The starting design was a 77-residue minibinder that laid two helices against a mostly helical patch of Alba, a DNA/RNA-binding protein from an unclassified Candidatus Micrarchaeota archaeon. Nothing was tested at the bench: the structures and all effects on binding are computed predictions.

Target sequence: MEHSEQPTHKTHDEPHHASHYEQREHYAPREPREQRPHKPRAPGDENTIFIGKKEVMAYVLAVVTQFTSSPNEVKIKARGKAISRAVDVTQIVKNRFIPTMRISDFKAETEEVPNEDGTTSRVSSLTLTLTK

Starting binder: QLNLDLSEFTEEQLDIIGQLIRAFARAIRDFIRRIREIIRRGGEDSRRRLREAVRNFIRRIRELINIAIEFFDYFRQ

The predicted pose of the binder on its target:
């Protein structure tokens, strides 16, 4: 069951800047490293839904219920293969729940994560800002 | 043994139910926190702010109920 033992939070650089958790792991072997720390914890993450392996409708629910608490925007973030699922989530929210919603911004980035041998791996990430 | 209604929920349905329950609980918590803040501050606008808080809470609960209905309709088909 190894999972992803998450370290849920990596280094947090914003207001606190103090975090013991600066690296995901040291020299990790080739085992399935399904957990890659996203953080440190950043300001603004409170309205961000990170898309992972759950069913698409679970993320749809998270988005629509987040909109009930205001504010008027919700962000979705995804890496790699999950990017296609993030787009599916936005379309279902718009088509079935909130027709006035629009994508007001998107940001595509390449993120680098270290490998055990000192090299880095690159992954694409996408952040969509949804506004109703 | 009657198994006509097979009322078993799938894992996805149980996850959805749990998320909905947590969303209702959060709405209640946010409302209580808002009420406490208004009372703590006091002032001439307190009554108006209380009415607005109640109205917003009722709106939020109605929205959550509608979301729940849509999700259960989706899973029943």
């Amino acid at each position: 069951m190894e999972h992803s033992e998450q370290p849920t939070h990596k280094t947090h650089d914003e207001p606190h800047h103090a975090s013991h958790y600066e690296q995901r792991e040291h020299y990790a072997p080739r085992e399935p490293r399904e957990q890659r720390p996203h953080k440190p914890r950043a300001p603004g993450d409170e309205n961000t839904i990170f898309i992972g392996k759950k069913e698409v409708m679970a993320y749809v629910l998270a988005v629509v219920t987040q909109f009930t608490s205001s504010p008027n925007e919700v962000k979705i973030k995804a890496r790699g293969k999950a990017i296609s699922r993030a787009v599916d989530v936005t379309q279902i929210v718009k088509n079935r729940f909130i027709p006035t919603m629009r994508i007001s911004d998107f940001k595509a980035e390449t993120e680098e994560v270290p490998n055990e041998d000192g090299t880095t791996s690159r992954v694409s990430s996408l952040t969509l800002t949804l506004t109703k | 043994q009657l198994n006509l209604d097979l009322s078993e929920f799938t894992e996805e349905q149980l996850d959805i139910i749990g998320q909905l329950i947590r969303a209702f609980a959060r709405a209640i918590r946010d409302f209580i926190r808002r009420i406490r803040e208004i009372i703590r501050r006091g002032g001439e606008d307190s009554r108006r702010r209380l009415r607005e808080a109640v109205r917003n809470f009722i709106r939020r609960i109605r929205e959550l109920i509608n979301i729940a209905i849509e999700f259960f309709d989706y899973f029943r088909q």

The binder's first helix brought Ile16, Gln19 and Leu20 against target Leu61, and Ala23 against target Thr65. Its second helix ran from Arg59 and Arg60, beside target Thr68, to Glu70, Phe71 and Tyr74, around target Met57, Arg96 and Phe97. Each step below made substitutions in the best design so far and was judged against it.

The first step was Glu70→Ala, at a second-helix residue that formed a salt bridge with target Arg96 and rested on Phe97. The predicted effect on binding was essentially null, and it was not kept. Alanine still touched Phe97, though the salt bridge was gone and the pose shifted. That exposed charge pair was apparently dispensable.

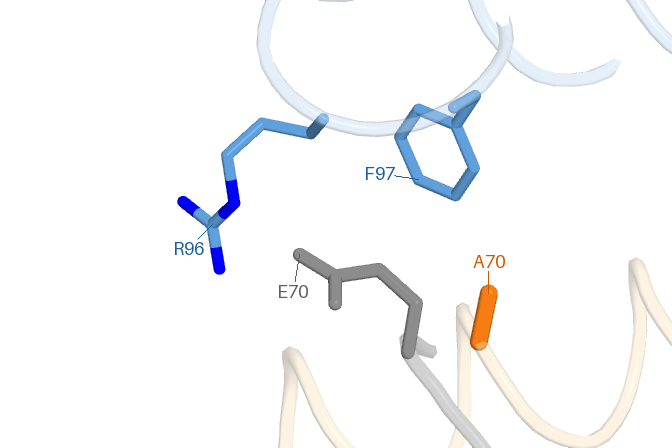
Glu70→Ala beside target Arg96 and Phe97, with the old side chain gray, the new one orange and target residues blue. In every panel, a dashed line is a polar contact in that particular model; a bond that most other predictions lack is treated as absent in the text.

Next came Ile16→Phe, where the first-helix isoleucine lay against target Leu61. The modelled interface was much less stable, and the variant was dropped. No reliable binding pose emerged. Both side chains are hydrophobic, so the ring's bulk and rigidity were the likely trouble.

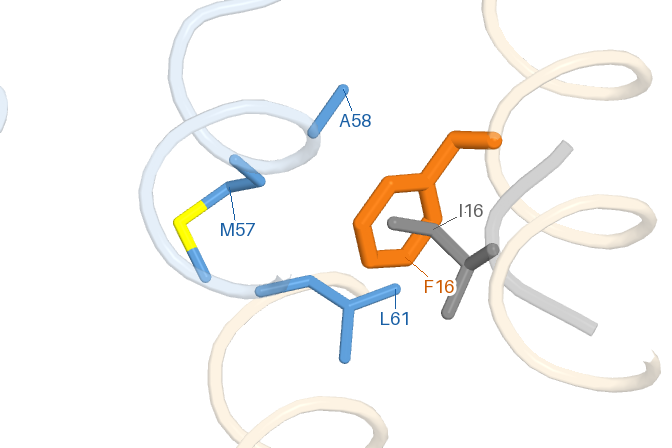
Ile16→Phe near target Met57, Ala58 and Leu61.

Phe71→Tyr and Tyr74→Asp were tried together. Phe71 sat among target Met57, Val60, Leu61 and Phe97, while Tyr74 leaned on Met57 and Arg96. Predicted engagement with the target faded sharply, and the pair was discarded. The binder could not be placed with confidence. A hydroxyl in a greasy patch could be costly, as could losing the neighboring ring, and this step could not separate the two.

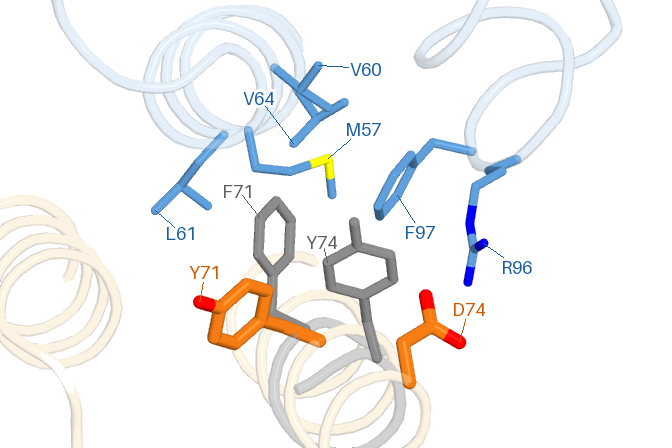
Phe71→Tyr and Tyr74→Asp, overlaid on the earlier pose, with target Met57, Leu61, Arg96 and Phe97.

The following step combined Arg60→Asn with Phe71→Glu. Arg60 lay along target Thr68 and Ser69, at the opposite end of the interface from Phe71's hydrophobic patch. The computed effect on binding was strongly unfavorable, so neither stayed. There was no dependable pose. Burying a carboxylate is usually expensive, but the shorter side chain at 60 may also have contributed.

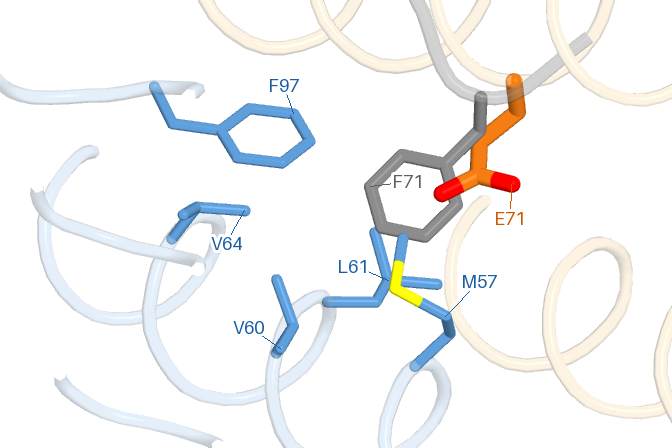
Phe71→Glu, overlaid on the earlier pose, among target Met57, Val60, Leu61 and Phe97.

Phe71→Asn then changed only the ring that touched target Met57, Val60, Leu61 and Phe97. The interface was predicted to be far less stable, and phenylalanine stayed. Again the pose was uncertain. Since even an uncharged polar replacement did this alone, the patch probably needs a large nonpolar partner.

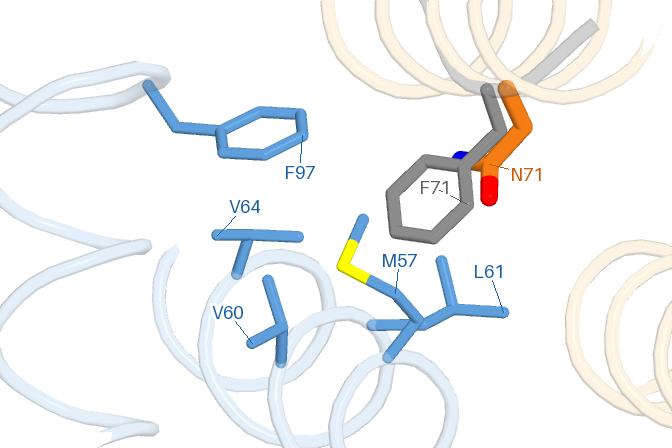
Phe71→Asn, overlaid on the earlier pose, among target Met57, Val60, Leu61 and Phe97.

Another step paired Ala23→Asn, at the contact with target Thr65, with Tyr74→Asp, at the contact with target Met57 and Arg96. Modelled engagement fell steeply, and both were rejected. Asn23 did hydrogen-bond to Thr65, and Asp74 formed a salt bridge with Arg96. However, the pose shifted, position 74 left Met57, and binder Glu70 lost its own bridge to Arg96. The new polar contacts seemingly could not pay for the disturbed packing, whichever substitution was chiefly responsible.

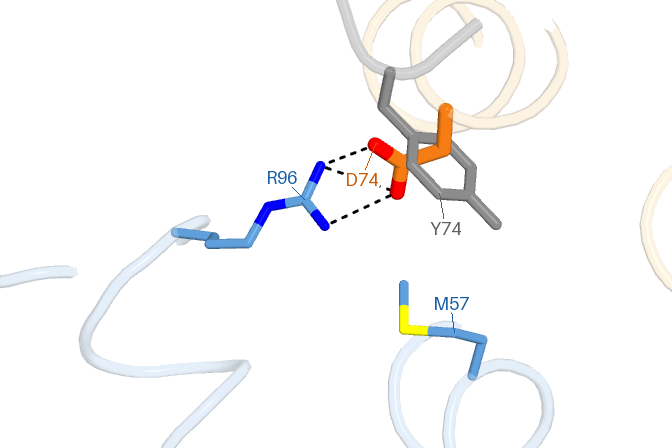
Tyr74→Asp beside target Met57 and Arg96.

Glu12→Gln was then combined with Phe71→Glu. Glu12, in the first helix, sat against the like-charged Glu55 of a target loop, and Phe71 occupied the patch around target Leu61. The predicted effect was heavily unfavorable, and the variant was set aside. It had no trustworthy pose. Any relief of charge repulsion was presumably swamped by losing the ring at 71.

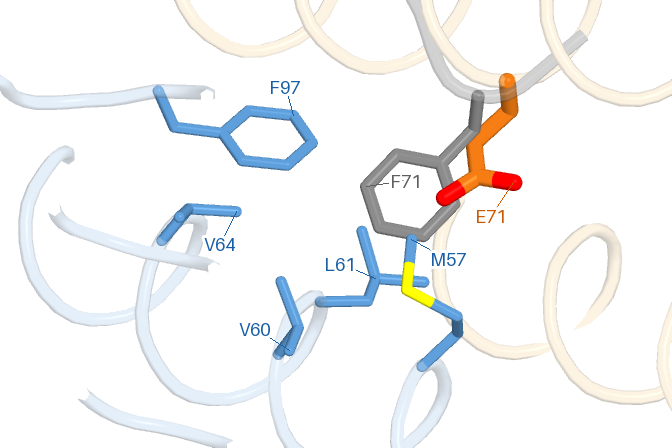
Phe71→Glu, overlaid on the earlier pose, facing target Met57, Leu61, Val64 and Phe97.

Ile16→Phe returned alongside Arg60→Asn, altering the contacts with target Leu61 and with Thr68 and Ser69, respectively. The computed interface was much weaker, and neither was retained. No convincing placement was found. Phe16 had done as much alone, so this said little about Asn60.

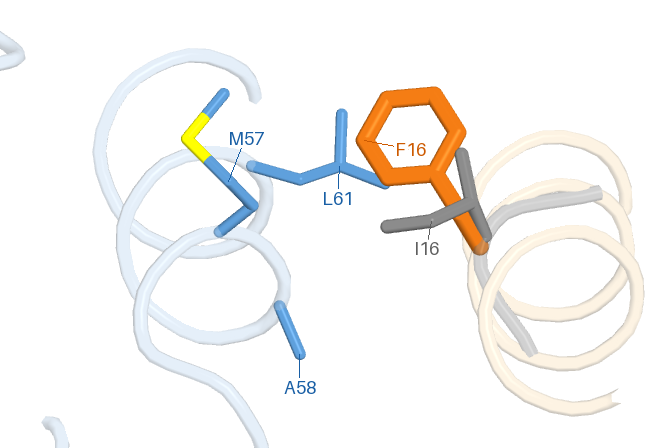
Ile16→Phe, overlaid on the earlier pose, near target Met57, Ala58 and Leu61.

Gln19→Glu and Arg60→Tyr came next. Gln19 hydrogen-bonded to the backbone of target Ala58 and touched Leu61, while Arg60 rested on target Thr68 and Ser69. Expected engagement dropped a long way, and the pair was abandoned. The binder's position was left unresolved. Glutamate cannot donate a hydrogen bond as glutamine can, and tyrosine is stiffer than arginine, so either might have been responsible.

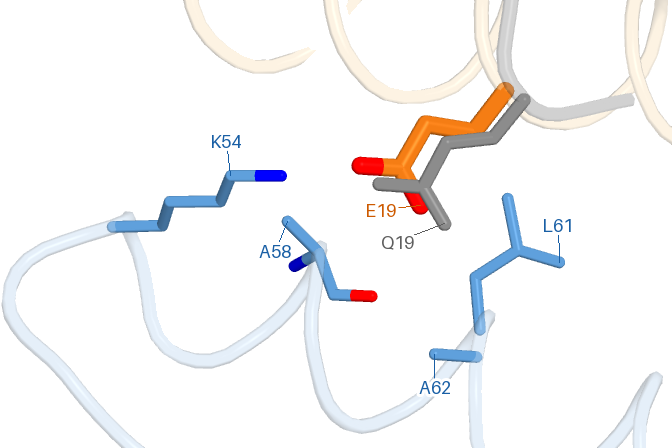
Gln19→Glu near target Lys54, Ala58, Leu61 and Ala62.

Asp15→Asn was tested with Leu64→Ile. Asp15 only grazed target Lys54 and Ala58, whereas Leu64, in the second helix, sat against target Thr65 and Thr68. The predicted effect on binding was unfavorable, and neither carried forward. Asn15 just brushed Ala58, and Ile64 lost Thr65 and scarcely reached Thr68. Isoleucine branches closer to the backbone, which could explain the poorer fit, although its effect was not isolated.

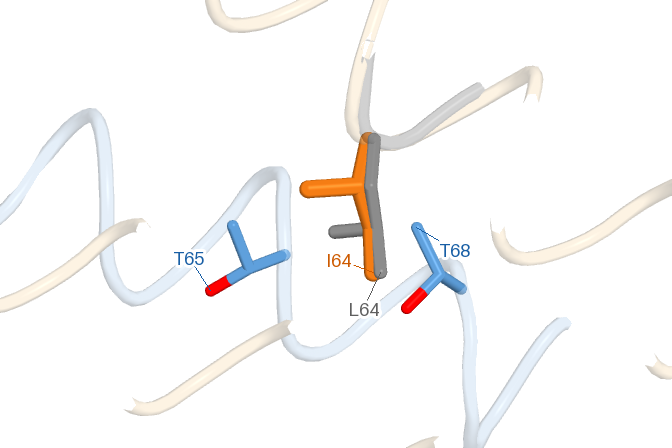
Leu64→Ile beside target Thr65 and Thr68.

Then Glu12→Asp, next to target Glu55, was joined to Arg60→Asn, next to target Thr68 and Ser69. The modelled interface was far less stable, and both were dropped. No pose could be trusted. Both substitutions shortened a side chain, and this step alone could not say which mattered.

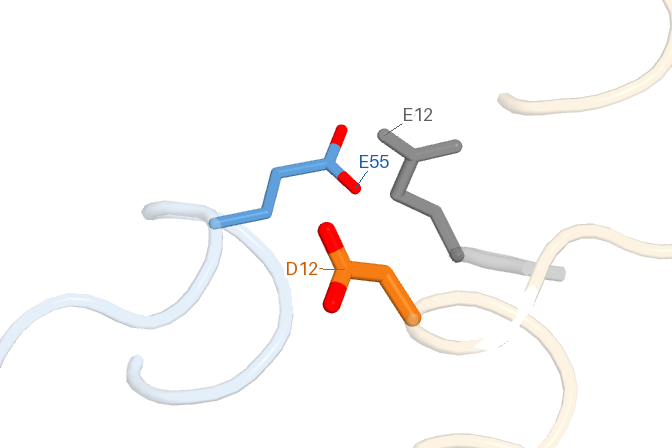
Glu12→Asp beside target Glu55.

Glu70→Pro revisited the residue that paired with target Arg96 and touched Phe97. Predicted engagement faded, and glutamate stayed. Proline kept the Phe97 contact, but the salt bridge disappeared and binder Tyr74 lost touch with Arg96. Alanine had given up the same bridge harmlessly, so the likelier cause was distortion of the helix by proline, which lacks a backbone NH.

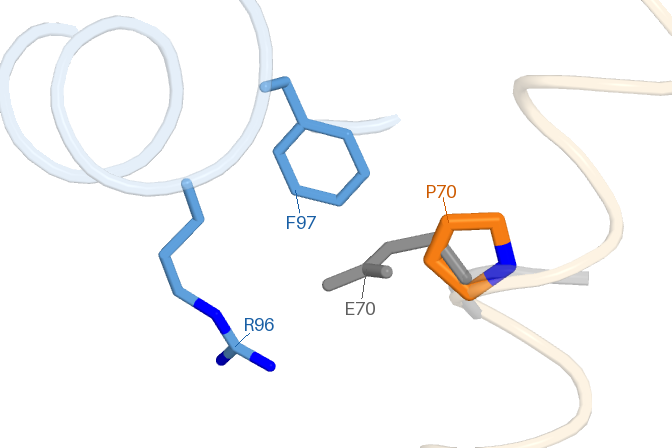
Glu70→Pro beside target Arg96 and Phe97.

The next step made Asp15→Glu and Ile16→Leu, where Asp15 skimmed target Lys54 and Ala58, and Ile16 touched Leu61. The computed effect on binding was favorable, and this became the best design so far. Glu15 made no lasting contact, but Leu16 reached Met57 and Ala58 as well as Leu61, and binder Gln19 now also packed against Ala58. Leucine plausibly fitted where the bulkier phenylalanine had not. Both new residues also suit helices better than their predecessors, so the credit belongs to the pair.

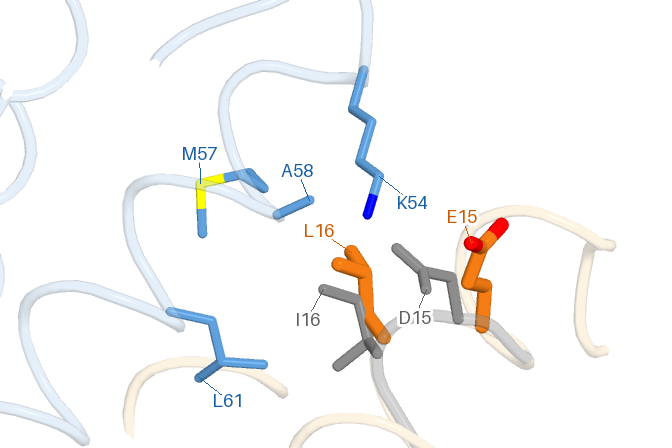
Ile16→Leu and Asp15→Glu near target Lys54, Met57, Ala58 and Leu61.

On that new background, Leu20→Ile changed another first-helix contact with target Leu61. The interface was predicted to be about as stable as before, so leucine remained. Ile20 still touched Leu61, suggesting that either aliphatic shape served here.

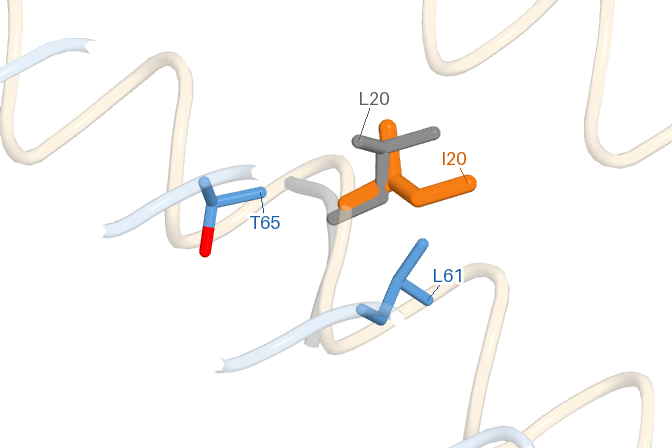
Leu20→Ile near target Leu61 and Thr65.

Glu12→Asp was then tried alone, at the contact with target Glu55. Modelled engagement held steady, and it was not adopted. Aspartate kept both the contact and the like-charge pairing. This pointed to Arg60→Asn as the damaging half of their earlier combination, although the background now differed.

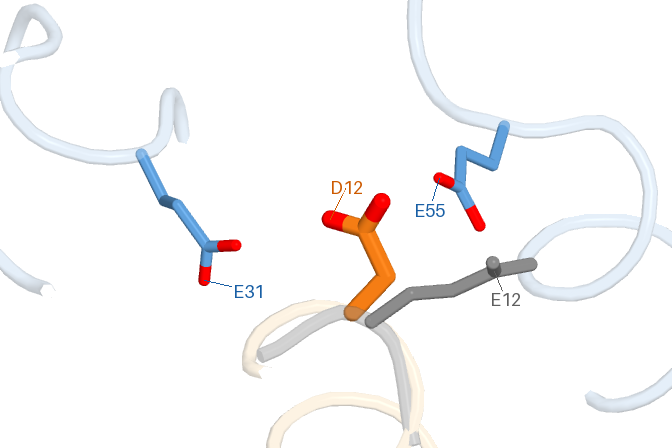
Glu12→Asp, with the old binder overlaid on the new pose, shown with target Glu31 and Glu55.

Phe75→Met replaced a ring near the end of the second helix that lay against target Met57. The predicted effect on binding was favorable, and the substitution was kept. Met75 made no consistent contact with the target, so the contacts did not explain the gain.

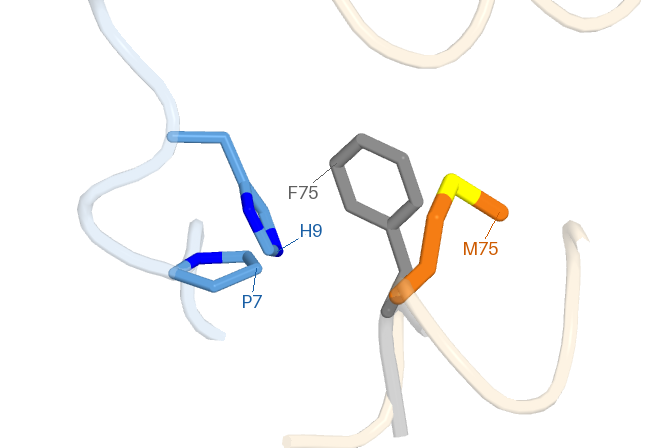
Phe75→Met, with the old binder overlaid on the new pose, shown with target Pro7 and His9.

The best design overall carried Asp15→Glu, Ile16→Leu and Phe75→Met. It was predicted to bind far better than the starting design, with a confidently modelled interface.

Final binder: QLNLDLSEFTEEQLELIGQLIRAFARAIRDFIRRIREIIRRGGEDSRRRLREAVRNFIRRIRELINIAIEFFDYMRQ

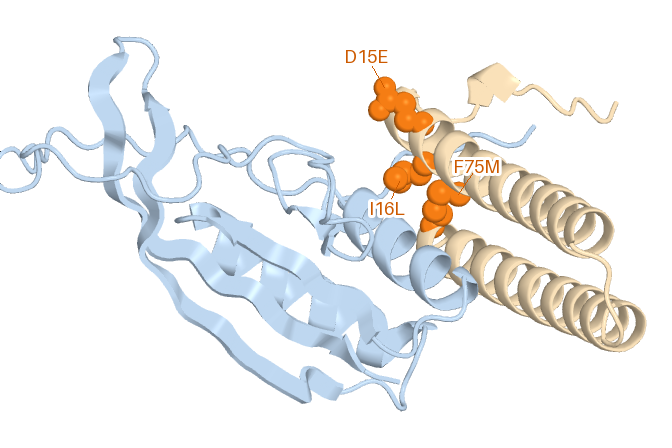
The final complex, with the target pale blue, the binder pale orange and the side chains that differ from the start as orange spheres.

For this target, the predictions favor well-fitted nonpolar packing around its Met57 and Leu61. On the binder, that means phenylalanine at 71 and an aliphatic residue at 16, best as leucine alongside Glu15. Position 20 accepted leucine or isoleucine, and position 75 did better with methionine than phenylalanine.

With less certainty, because they were only changed in pairs, the predictions favor keeping binder Gln19 for the backbone of target Ala58, a small Ala23 against Thr65, and Leu64 across Thr65 and Thr68. The same goes for binder Tyr74 over target Met57 and Arg96, and for the long Arg60, which hydrogen-bonded to target Thr68 in the final model. Binder Ile67 covered target Val64, Thr65 and Phe97 but was never varied.

The salt bridge from binder Glu70 looked optional, and either acid served at 12. The predictions argue against a polar or charged residue at 71, phenylalanine at 16, proline at 70, and giving up established packing for new polar contacts.